Side-chain changes in a nanobody against UPF0235 protein OMAG_001070

The starting design is a nanobody modelled against the UPF0235 protein OMAG_001070 from Candidatus Omnitrophota.

Target sequence: MRIEIKVIPKSSRVLVSEENGILKVYVRDAPDKGKANKSVIELIAEKYNVSKNKVKIIRGETSRNKILEIEL

Starting nanobody: QVQLQESGGGLVQAGGSLRLSCAASGRTRSIQIMGWFRQAPGKEREFVAAISWIFGSTKYVDSVKGRFTISRDNSKNTVYLEMNSLKPEDTAVYYCGAEEFHNPDWDELEKYDYWGQGTQVTVSS

Backbone model:
């Protein structure tokens, strides 16, 4: 299954929130894409109760707007 | 892989109430968004309401806000549309849709992967 998300870097909060139909993923990391992306994968894996290797960024690797694939 | 079955339609007087149900079966774990659309005679299918399966957030078309309520029962894989203060303009075939892709475009008919057969709602004046 796939999800479209918006990454909010440099956040004091760390969570996944649905706001006006948009999945927002708040991470503490700076917008260094490698560090933020790792935190995103970890949060999504936890939220969907899957192992981290089941979560992949398939579009928007360097963008705040991403499409992830989650293998159930 | 997902099958949807609507029920609860019928004939009701203006000002009345109906509750629609949409039961999902098959590969229901993949469902992210469920929605209600309606189609009046000679018109295109239009968005009514949608709900996020996991998060429970809702979206409504402006014309039904305050009158219609979408809800879900995850244990029964069922979405409901409670329709109150019905008007003749609400007369339509109501369709349940399901979407496997979570994106912000819940009101876009082409984003939905599965559809039910529809249930007729008729509101007399």
């Amino acid at each position: 299954m796939r999800i479209e998300i918006k990454v909010i870097p440099k956040s004091s909060r760390v969570l996944v929130s649905e706001e006006n139909g948009i999945l927002k993923v708040y991470v503490r990391d700076a917008p260094d894409k490698g560090k933020a992306n790792k935190s995103v994968i970890e949060l999504i894996a936890e939220k969907y109760n899957v192992s981290k290797n089941k979560v992949k960024i398939i579009r928007g690797e360097t963008s705040r707007n991403k499409i992830l694939e989650i293998e159930l | 892989q997902v099958q949807l079955q609507e029920s609860g339609g019928g004939l009701v007087q203006a000002g009345g109430s109906l509750r629609l149900s949409c039961a999902a079966s098959g590969r229901t774990r993949s469902i992210q968004i469920m929605g209600w659309f309606r189609q009046a005679p000679g018109k295109e299918r239009e968005f009514v309401a949608a709900i996020s399966w996991i998060f429970g957030s809702t979206k409504y078309v402006d014309s039904v806000k305050g009158r219609f309520t979408i809800s879900r029962d995850n244990s029964k894989n069922t979405v409901y549309l409670e329709m109150n203060s019905l008007k003749p303009e609400d007369t339509a075939v109501y369709y349940c849709g399901a979407e496997e892709f979570h994106n912000p475009d819940w009101d876009e008919l082409e984003k939905y992967d599965y559809w039910g057969q529809g249930t007729q709602v008729t509101v007399s004046s």

Numbering is sequential along each chain, with no antibody scheme. The structures, and every verdict on whether binding rises, falls or holds, come from computation rather than measurement.

The nanobody uses all three binding loops. CDR3 runs along the target's first strand, pairing backbones with Arg2 and Glu4. CDR2 meets the target's strand residues Val16, Glu18 and Leu23 and its helix residues Lys47 and Tyr48, while CDR1 touches the chain ends, Met1 and Leu72.

Each step alters the template, the best design so far, and is compared with it. Substitutions are always in the nanobody.

1. Ser52→Ala. In CDR2, Ser52 hydrogen-bonds to the target's Glu18. The variant underperforms in silico and cannot be placed reliably on the target. Alanine lacks the hydroxyl, so the carboxylate probably loses a useful partner.

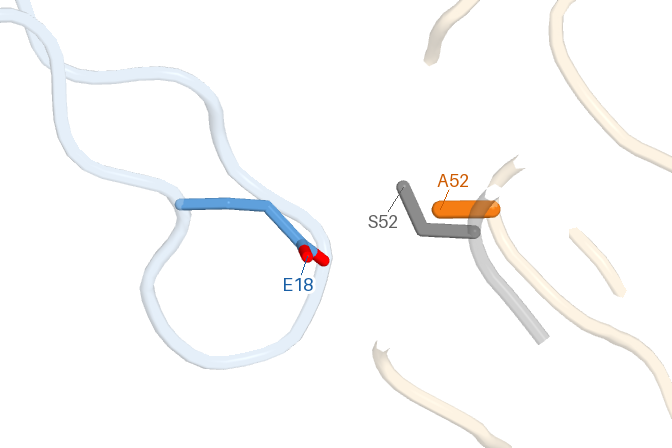
Ser52→Ala beside Glu18, with the old side chain in gray, the new one in orange and target residues in blue. The close-ups each come from a single predicted structure, whose polar contacts are dashed; the discussion ignores those that don't recur across predictions.

2. Phe55→Tyr + Pro104→Gln. Phe55 of CDR2 lies against the target's Val16, Glu18, Leu23 and Lys47, and Pro104 of CDR3 against its Ile22. Predicted binding is greatly improved, and this becomes the template. Both positions keep their contacts, and Tyr55 adds a hydrogen bond to the target's Tyr48. The nanobody's Ser57 and Glu100 also gain backbone hydrogen bonds to Glu18 and Arg2, respectively. The added hydroxyl is a plausible cause, though neither substitution is tested alone.

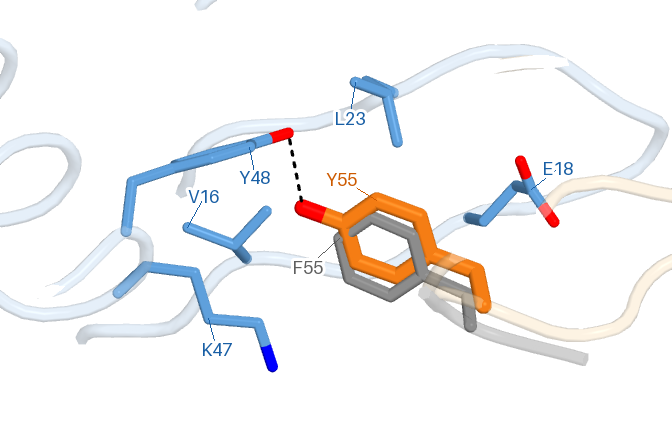
Phe55→Tyr among the target's Val16, Glu18, Leu23, Lys47 and Tyr48.

3. Trp106→His. This CDR3 tryptophan rests on the target's Glu18 and Gly21. The variant is far less likely to bind, by the model, and finds no dependable position. Glycine leaves backbone exposed, which a broad indole presumably covers better than a small imidazole.

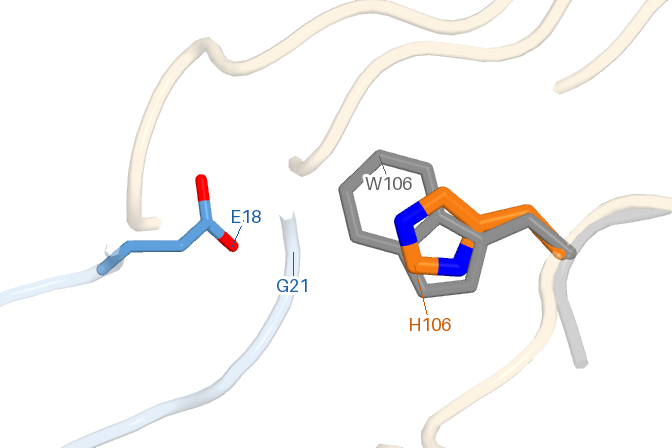
Trp106→His overlaid on the template's pose, near the target's Glu18 and Gly21.

4. Ser30→Ala + Ser52→Asn. Ser30 of CDR1 only grazes the target's Met1 and Leu72, whereas Ser52 bonds to Glu18. The pair comes out far behind in the prediction, with its placement uncertain. Given step 1, position 52 is the likelier culprit, but the effects are not separated here.

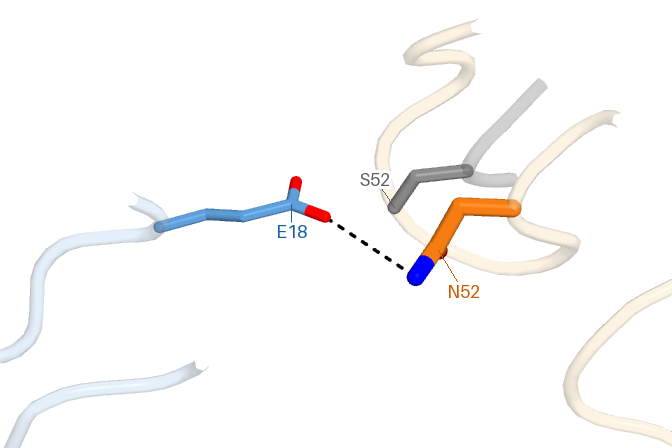
Ser52→Asn beside the target's Glu18.

5. Phe101→Met + Trp106→Gln. Phe101 of CDR3 sits against the target's Arg2, Ile3, Glu4 and Ile67, and Trp106 covers Glu18 and Gly21. The modelled interaction gets much weaker, and no trustworthy complex emerges. Flexible chains replace rigid rings, probably sacrificing close packing at either or both sites.

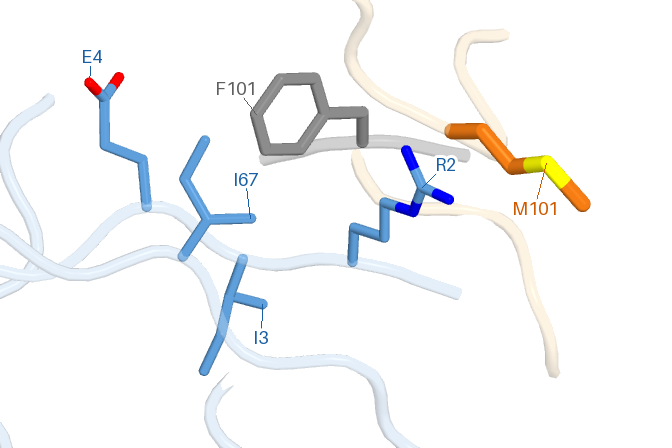
Phe101→Met overlaid on the template's pose, with the target's Arg2, Ile3, Glu4 and Ile67.

6. Glu100→Asp. Glu100 of CDR3 pairs its backbone with that of the target's Arg2. Predicted binding is sharply reduced, and the binding mode becomes unclear. A backbone contact does not directly explain this, but aspartate is shorter and less suited to extended strands, so it may disturb the loop's shape.

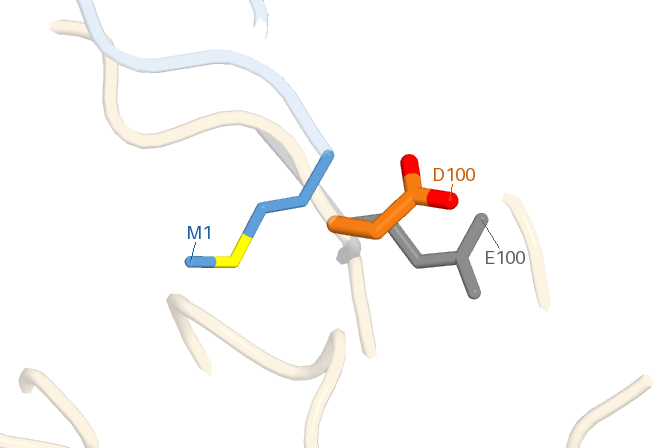
Glu100→Asp near the target's Met1.

7. Tyr55→His + Phe101→Glu. Tyr55 fills the patch around the target's Val16 and Leu23 and bonds to Tyr48, while Phe101 lies on the first strand and Ile67. The variant underperforms badly in silico, without a convincing placement. Both sites lose hydrophobic surface, and the new carboxylate may also be repelled by the target's Glu4.

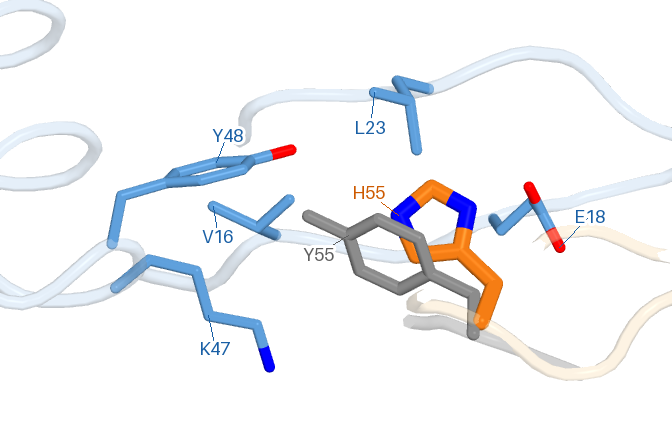
Tyr55→His overlaid on the template's pose, with the target's Val16, Glu18, Leu23, Lys47 and Tyr48.

8. Ile54→Tyr. Ile54 of CDR2 leans on the target's Tyr48. The variant comes out ahead in the prediction and is the new template. Tyr54 keeps that contact, and CDR1 gains hydrogen bonds from Arg29 to the backbone of Tyr48 and from Gln32 to the same residue. The larger ring may seat both loops better against the helix.

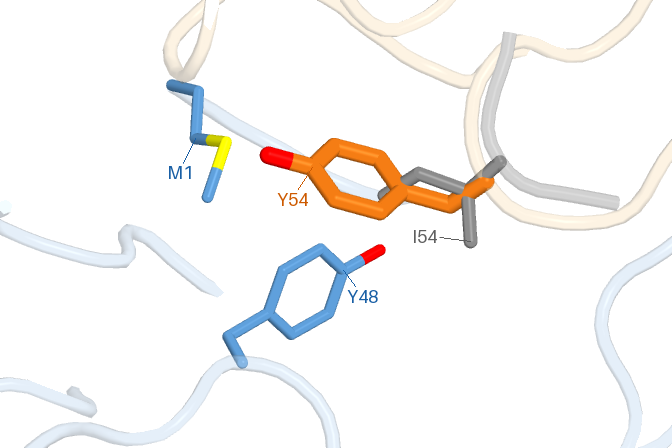
Ile54→Tyr with the target's Met1 and Tyr48.

9. Ser52→Gly + Tyr55→Gln + Ser57→Asn. Both CDR2 serines hydrogen-bond to the target's Glu18, and Tyr55 spans the neighboring patch. By the model, binding becomes much less likely, and the nanobody has no settled position. Losing both serine hydroxyls and the ring probably undoes CDR2's fit, though blame cannot be divided.

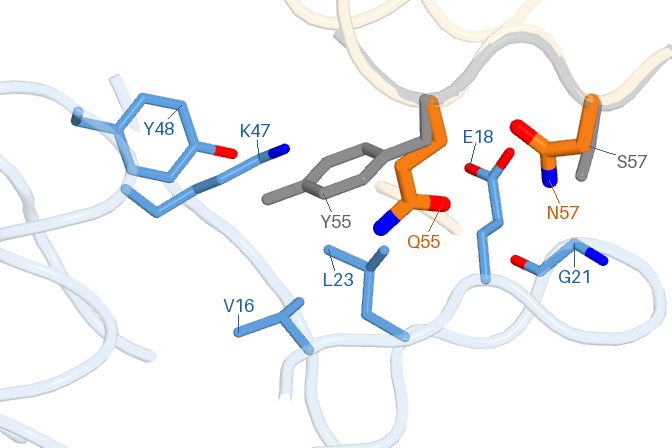
Tyr55→Gln and Ser57→Asn overlaid on the template's pose, around the target's Val16, Glu18, Leu23 and Tyr48.

10. Ser30→His + Tyr55→Asn. Ser30 skims the target's chain ends, while Tyr55 reaches from Val16 and Leu23 to the helix. Predicted binding falls steeply, leaving no reliable pose. Asparagine seems too short and polar to bridge that patch, although His30 may contribute.

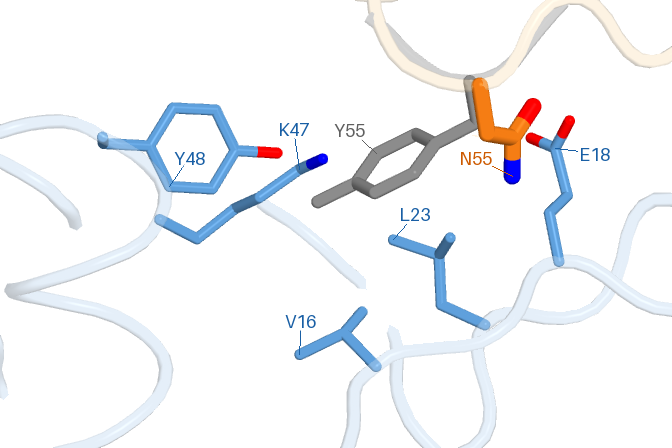
Tyr55→Asn overlaid on the template's pose, with the target's Val16, Glu18, Leu23, Lys47 and Tyr48.

11. Glu99→Leu + Glu100→Gln + Leu109→Pro. Of these CDR3 residues, only Glu100 contacts the target consistently, through its backbone bond with Arg2. The variant outperforms the template in silico and replaces it. Gln100 keeps the bond, while Leu99 and Pro109 make no lasting contact. Relative to the previous template, the nanobody's His102 gains packing against Glu18 and its Asn103 against Glu4, while Gln104 leaves Ile22. A change in loop shape or charge may be responsible, but no single substitution can be credited.

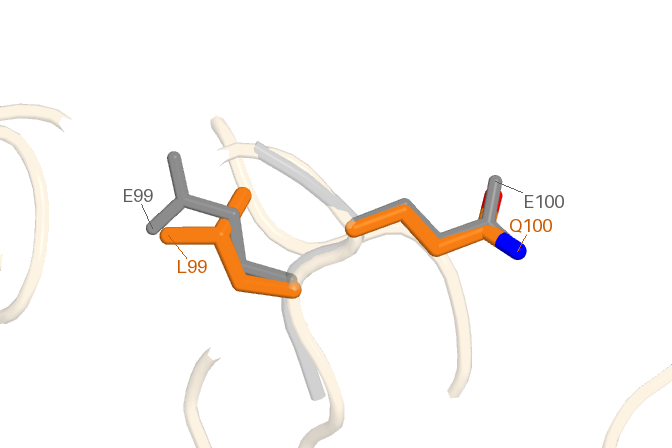
Glu100→Gln and Glu99→Leu, with no target residue close enough to be drawn.

12. Ser30→Asp + Gln32→Leu + Ser57→Ala. Ser30 brushes the target's chain ends, Gln32 touches Met1 and bonds to Tyr48, and Ser57 bonds to Glu18. The modelled interaction weakens greatly, and the placement is doubtful. Leucine and alanine offer no side-chain hydrogen bonds, which may loosen both CDR1 and CDR2.

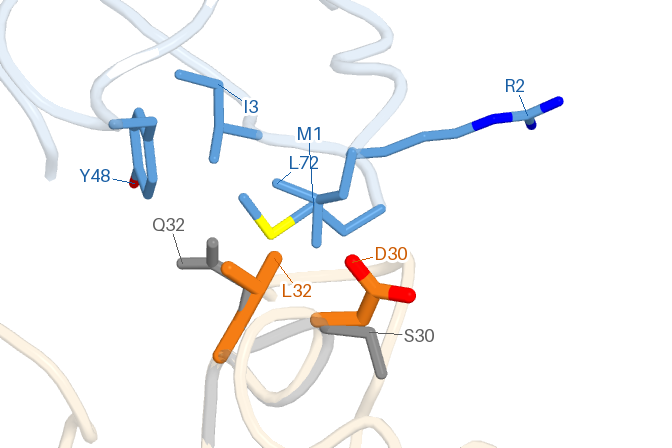
Gln32→Leu and Ser30→Asp overlaid on the template's pose, near the target's Met1, Tyr48 and Leu72.

13. Ser52→Asn + Tyr55→Trp + His102→Ser. Ser52 bonds to the target's Glu18, and Tyr55 to Tyr48. His102 of CDR3 pairs its backbone with Arg2 and Glu4, lies against Ile3, Glu18 and Leu23, and also bonds to Glu18. This design lands far behind in the prediction. Asn52 still bonds to Glu18 and Trp55 to Tyr48, but Ser102 merely brushes Arg2. The nanobody's Gln100 and Ser57 lose their backbone bonds, and new ones from Gln32 to Arg2 and Asn103 to Glu4 do not make up for it. Losing histidine probably dislodges the strand pairing, though it is not tested alone.

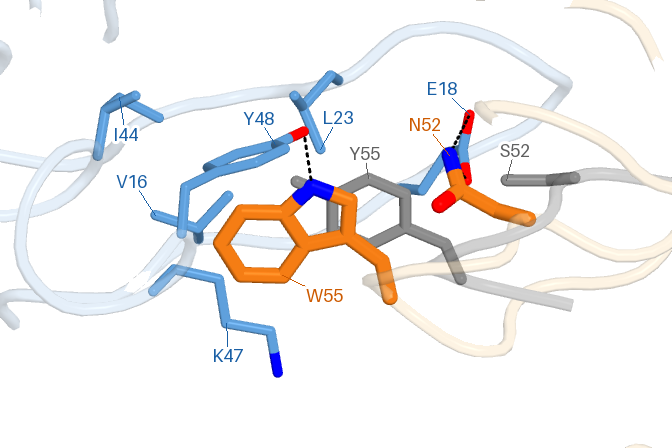
Tyr55→Trp and Ser52→Asn with the target's Val16, Glu18, Leu23, Lys47 and Tyr48.

14. Tyr54→Ile + Tyr55→Phe. Both tyrosines contact the target's Tyr48, Tyr55 through a hydrogen bond. With these starting residues restored, predicted binding is greatly reduced. The packing partners remain, but Phe55 cannot make that bond. Together with step 8, this suggests that the helix suits a pair of tyrosines.

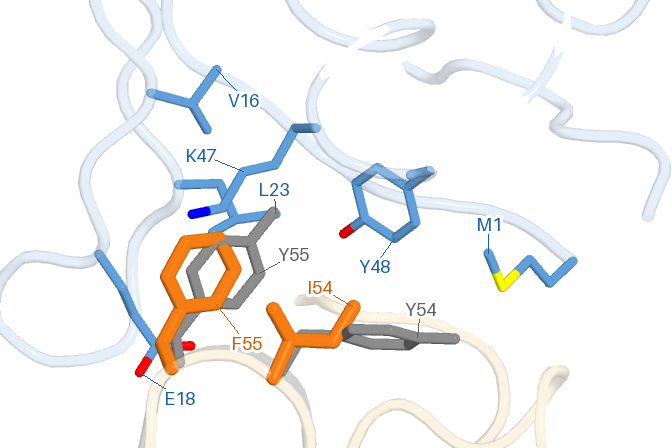
Tyr55→Phe and Tyr54→Ile with the target's Met1, Val16, Glu18, Leu23, Lys47 and Tyr48.

15. Glu108→Arg. Glu108 of CDR3 has no consistent contact with the target. The modelled interaction gets stronger, and the variant becomes the template. Arg108 makes no steady contact either, so the contacts do not explain the gain. Reversing the charge might alter interactions within this acidic loop.

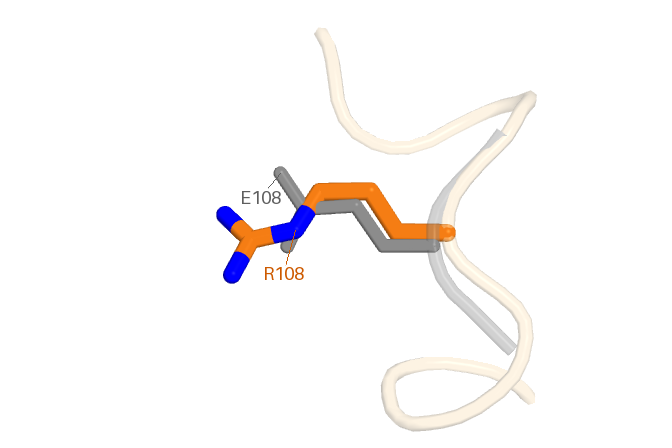
Glu108→Arg, with no target residue close enough to be drawn.

16. Ser57→Lys. Ser57 sits against the target's Glu18, bonding through both side chain and backbone. The variant strongly underperforms in silico and cannot be positioned with confidence. Although lysine could form a salt bridge, the site seems to need a short hydroxyl, consistent with the asparagine and alanine variants in steps 9 and 12.

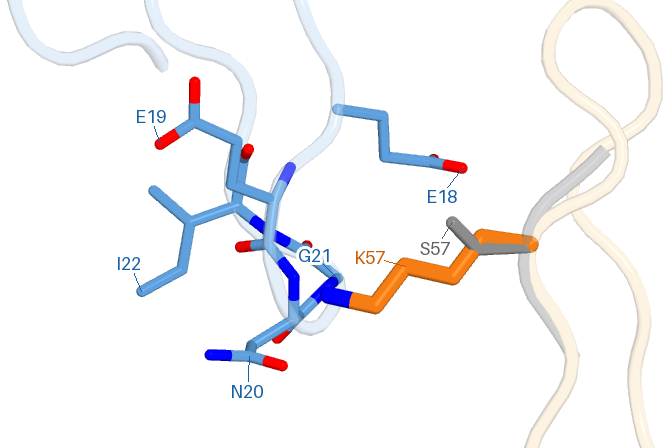
Ser57→Lys overlaid on the template's pose, beside the target's Glu18 through Ile22.

17. Ser52→Asn. The serine bonded to the target's Glu18 now receives this substitution alone. The model finds the variant far less likely to bind and gives it no clear placement. Asparagine can reach Glu18, as step 13 shows, but its bulkier amide probably fits less well. This substitution could account for much of the loss in steps 4 and 13.

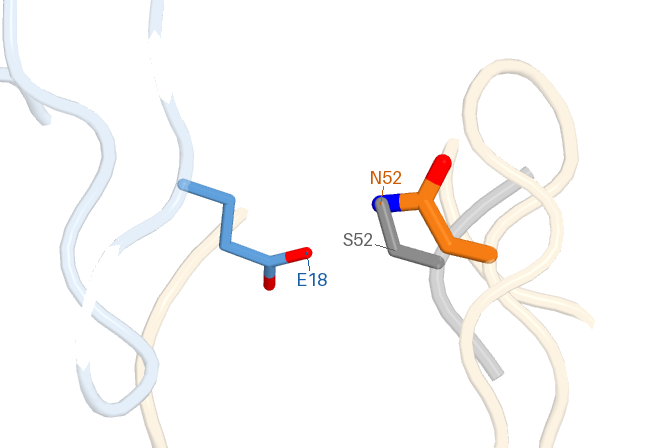
Ser52→Asn next to the target's Glu18.

18. Gly56→Arg + Gln104→His. Gly56 of CDR2 just reaches the target's Glu18, and Gln104 now bonds to the backbone of Gly21. The pair comes out behind in the prediction. Arg56 still only grazes Glu18, His104 trades the bond for contact with Ile22, and the nanobody's Asn103 loses touch with Glu4. The lost bond or reduced flexibility at position 56 may be responsible.

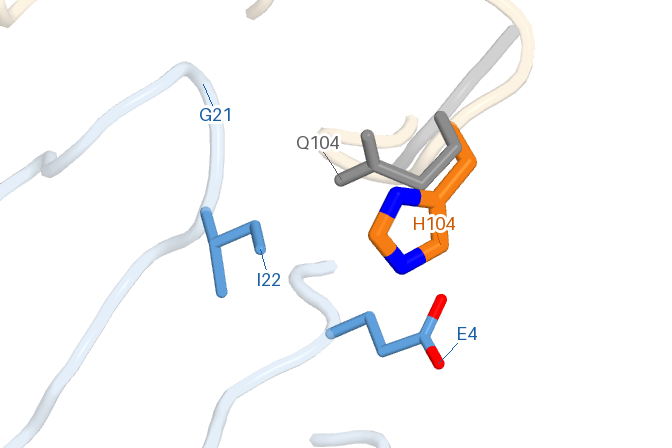
Gln104→His with the target's Glu4, Gly21 and Ile22.

The best design is the template from step 15, carrying Ile54→Tyr + Phe55→Tyr + Glu99→Leu + Glu100→Gln + Pro104→Gln + Glu108→Arg + Leu109→Pro. Its predicted binding is greatly improved over the start, and its interface is modelled with confidence.

Final nanobody: QVQLQESGGGLVQAGGSLRLSCAASGRTRSIQIMGWFRQAPGKEREFVAAISWYYGSTKYVDSVKGRFTISRDNSKNTVYLEMNSLKPEDTAVYYCGALQFHNQDWDRPEKYDYWGQGTQVTVSS

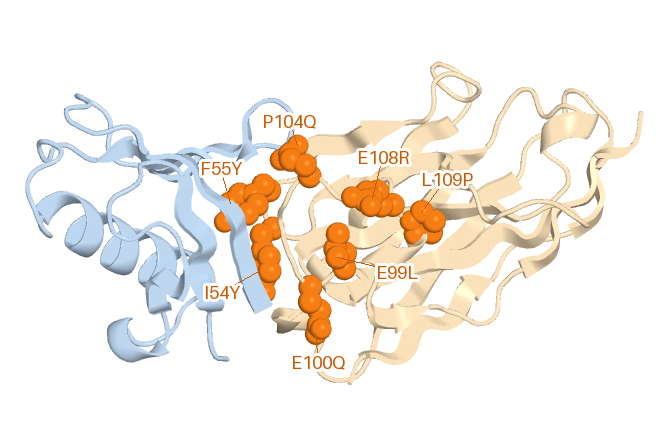
The final complex, with the target pale blue, the nanobody pale orange and side chains that differ from the start as orange spheres.

Against this target, the predictions favor small hydroxyls at nanobody positions 52 and 57, joined by His102, around the target's Glu18. They favor tyrosines at 54 and 55 against the target's Tyr48, supported by Arg29 and Gln32, with Tyr55 also covering Val16 and Leu23. Along the target's first strand, they favor backbone pairing by Gln100 and His102, with Phe101's ring between them, and over its Gly21 a broad Trp106. Arg108 and the combined substitutions of step 11 are favored for less certain reasons.

The predictions argue against replacing either serine, even with a residue that seems chemically complementary to Glu18. They also disfavor shortening position 100 to aspartate and exchanging the interface aromatics for smaller or more polar side chains, though much of the evidence on the aromatics comes from combined substitutions.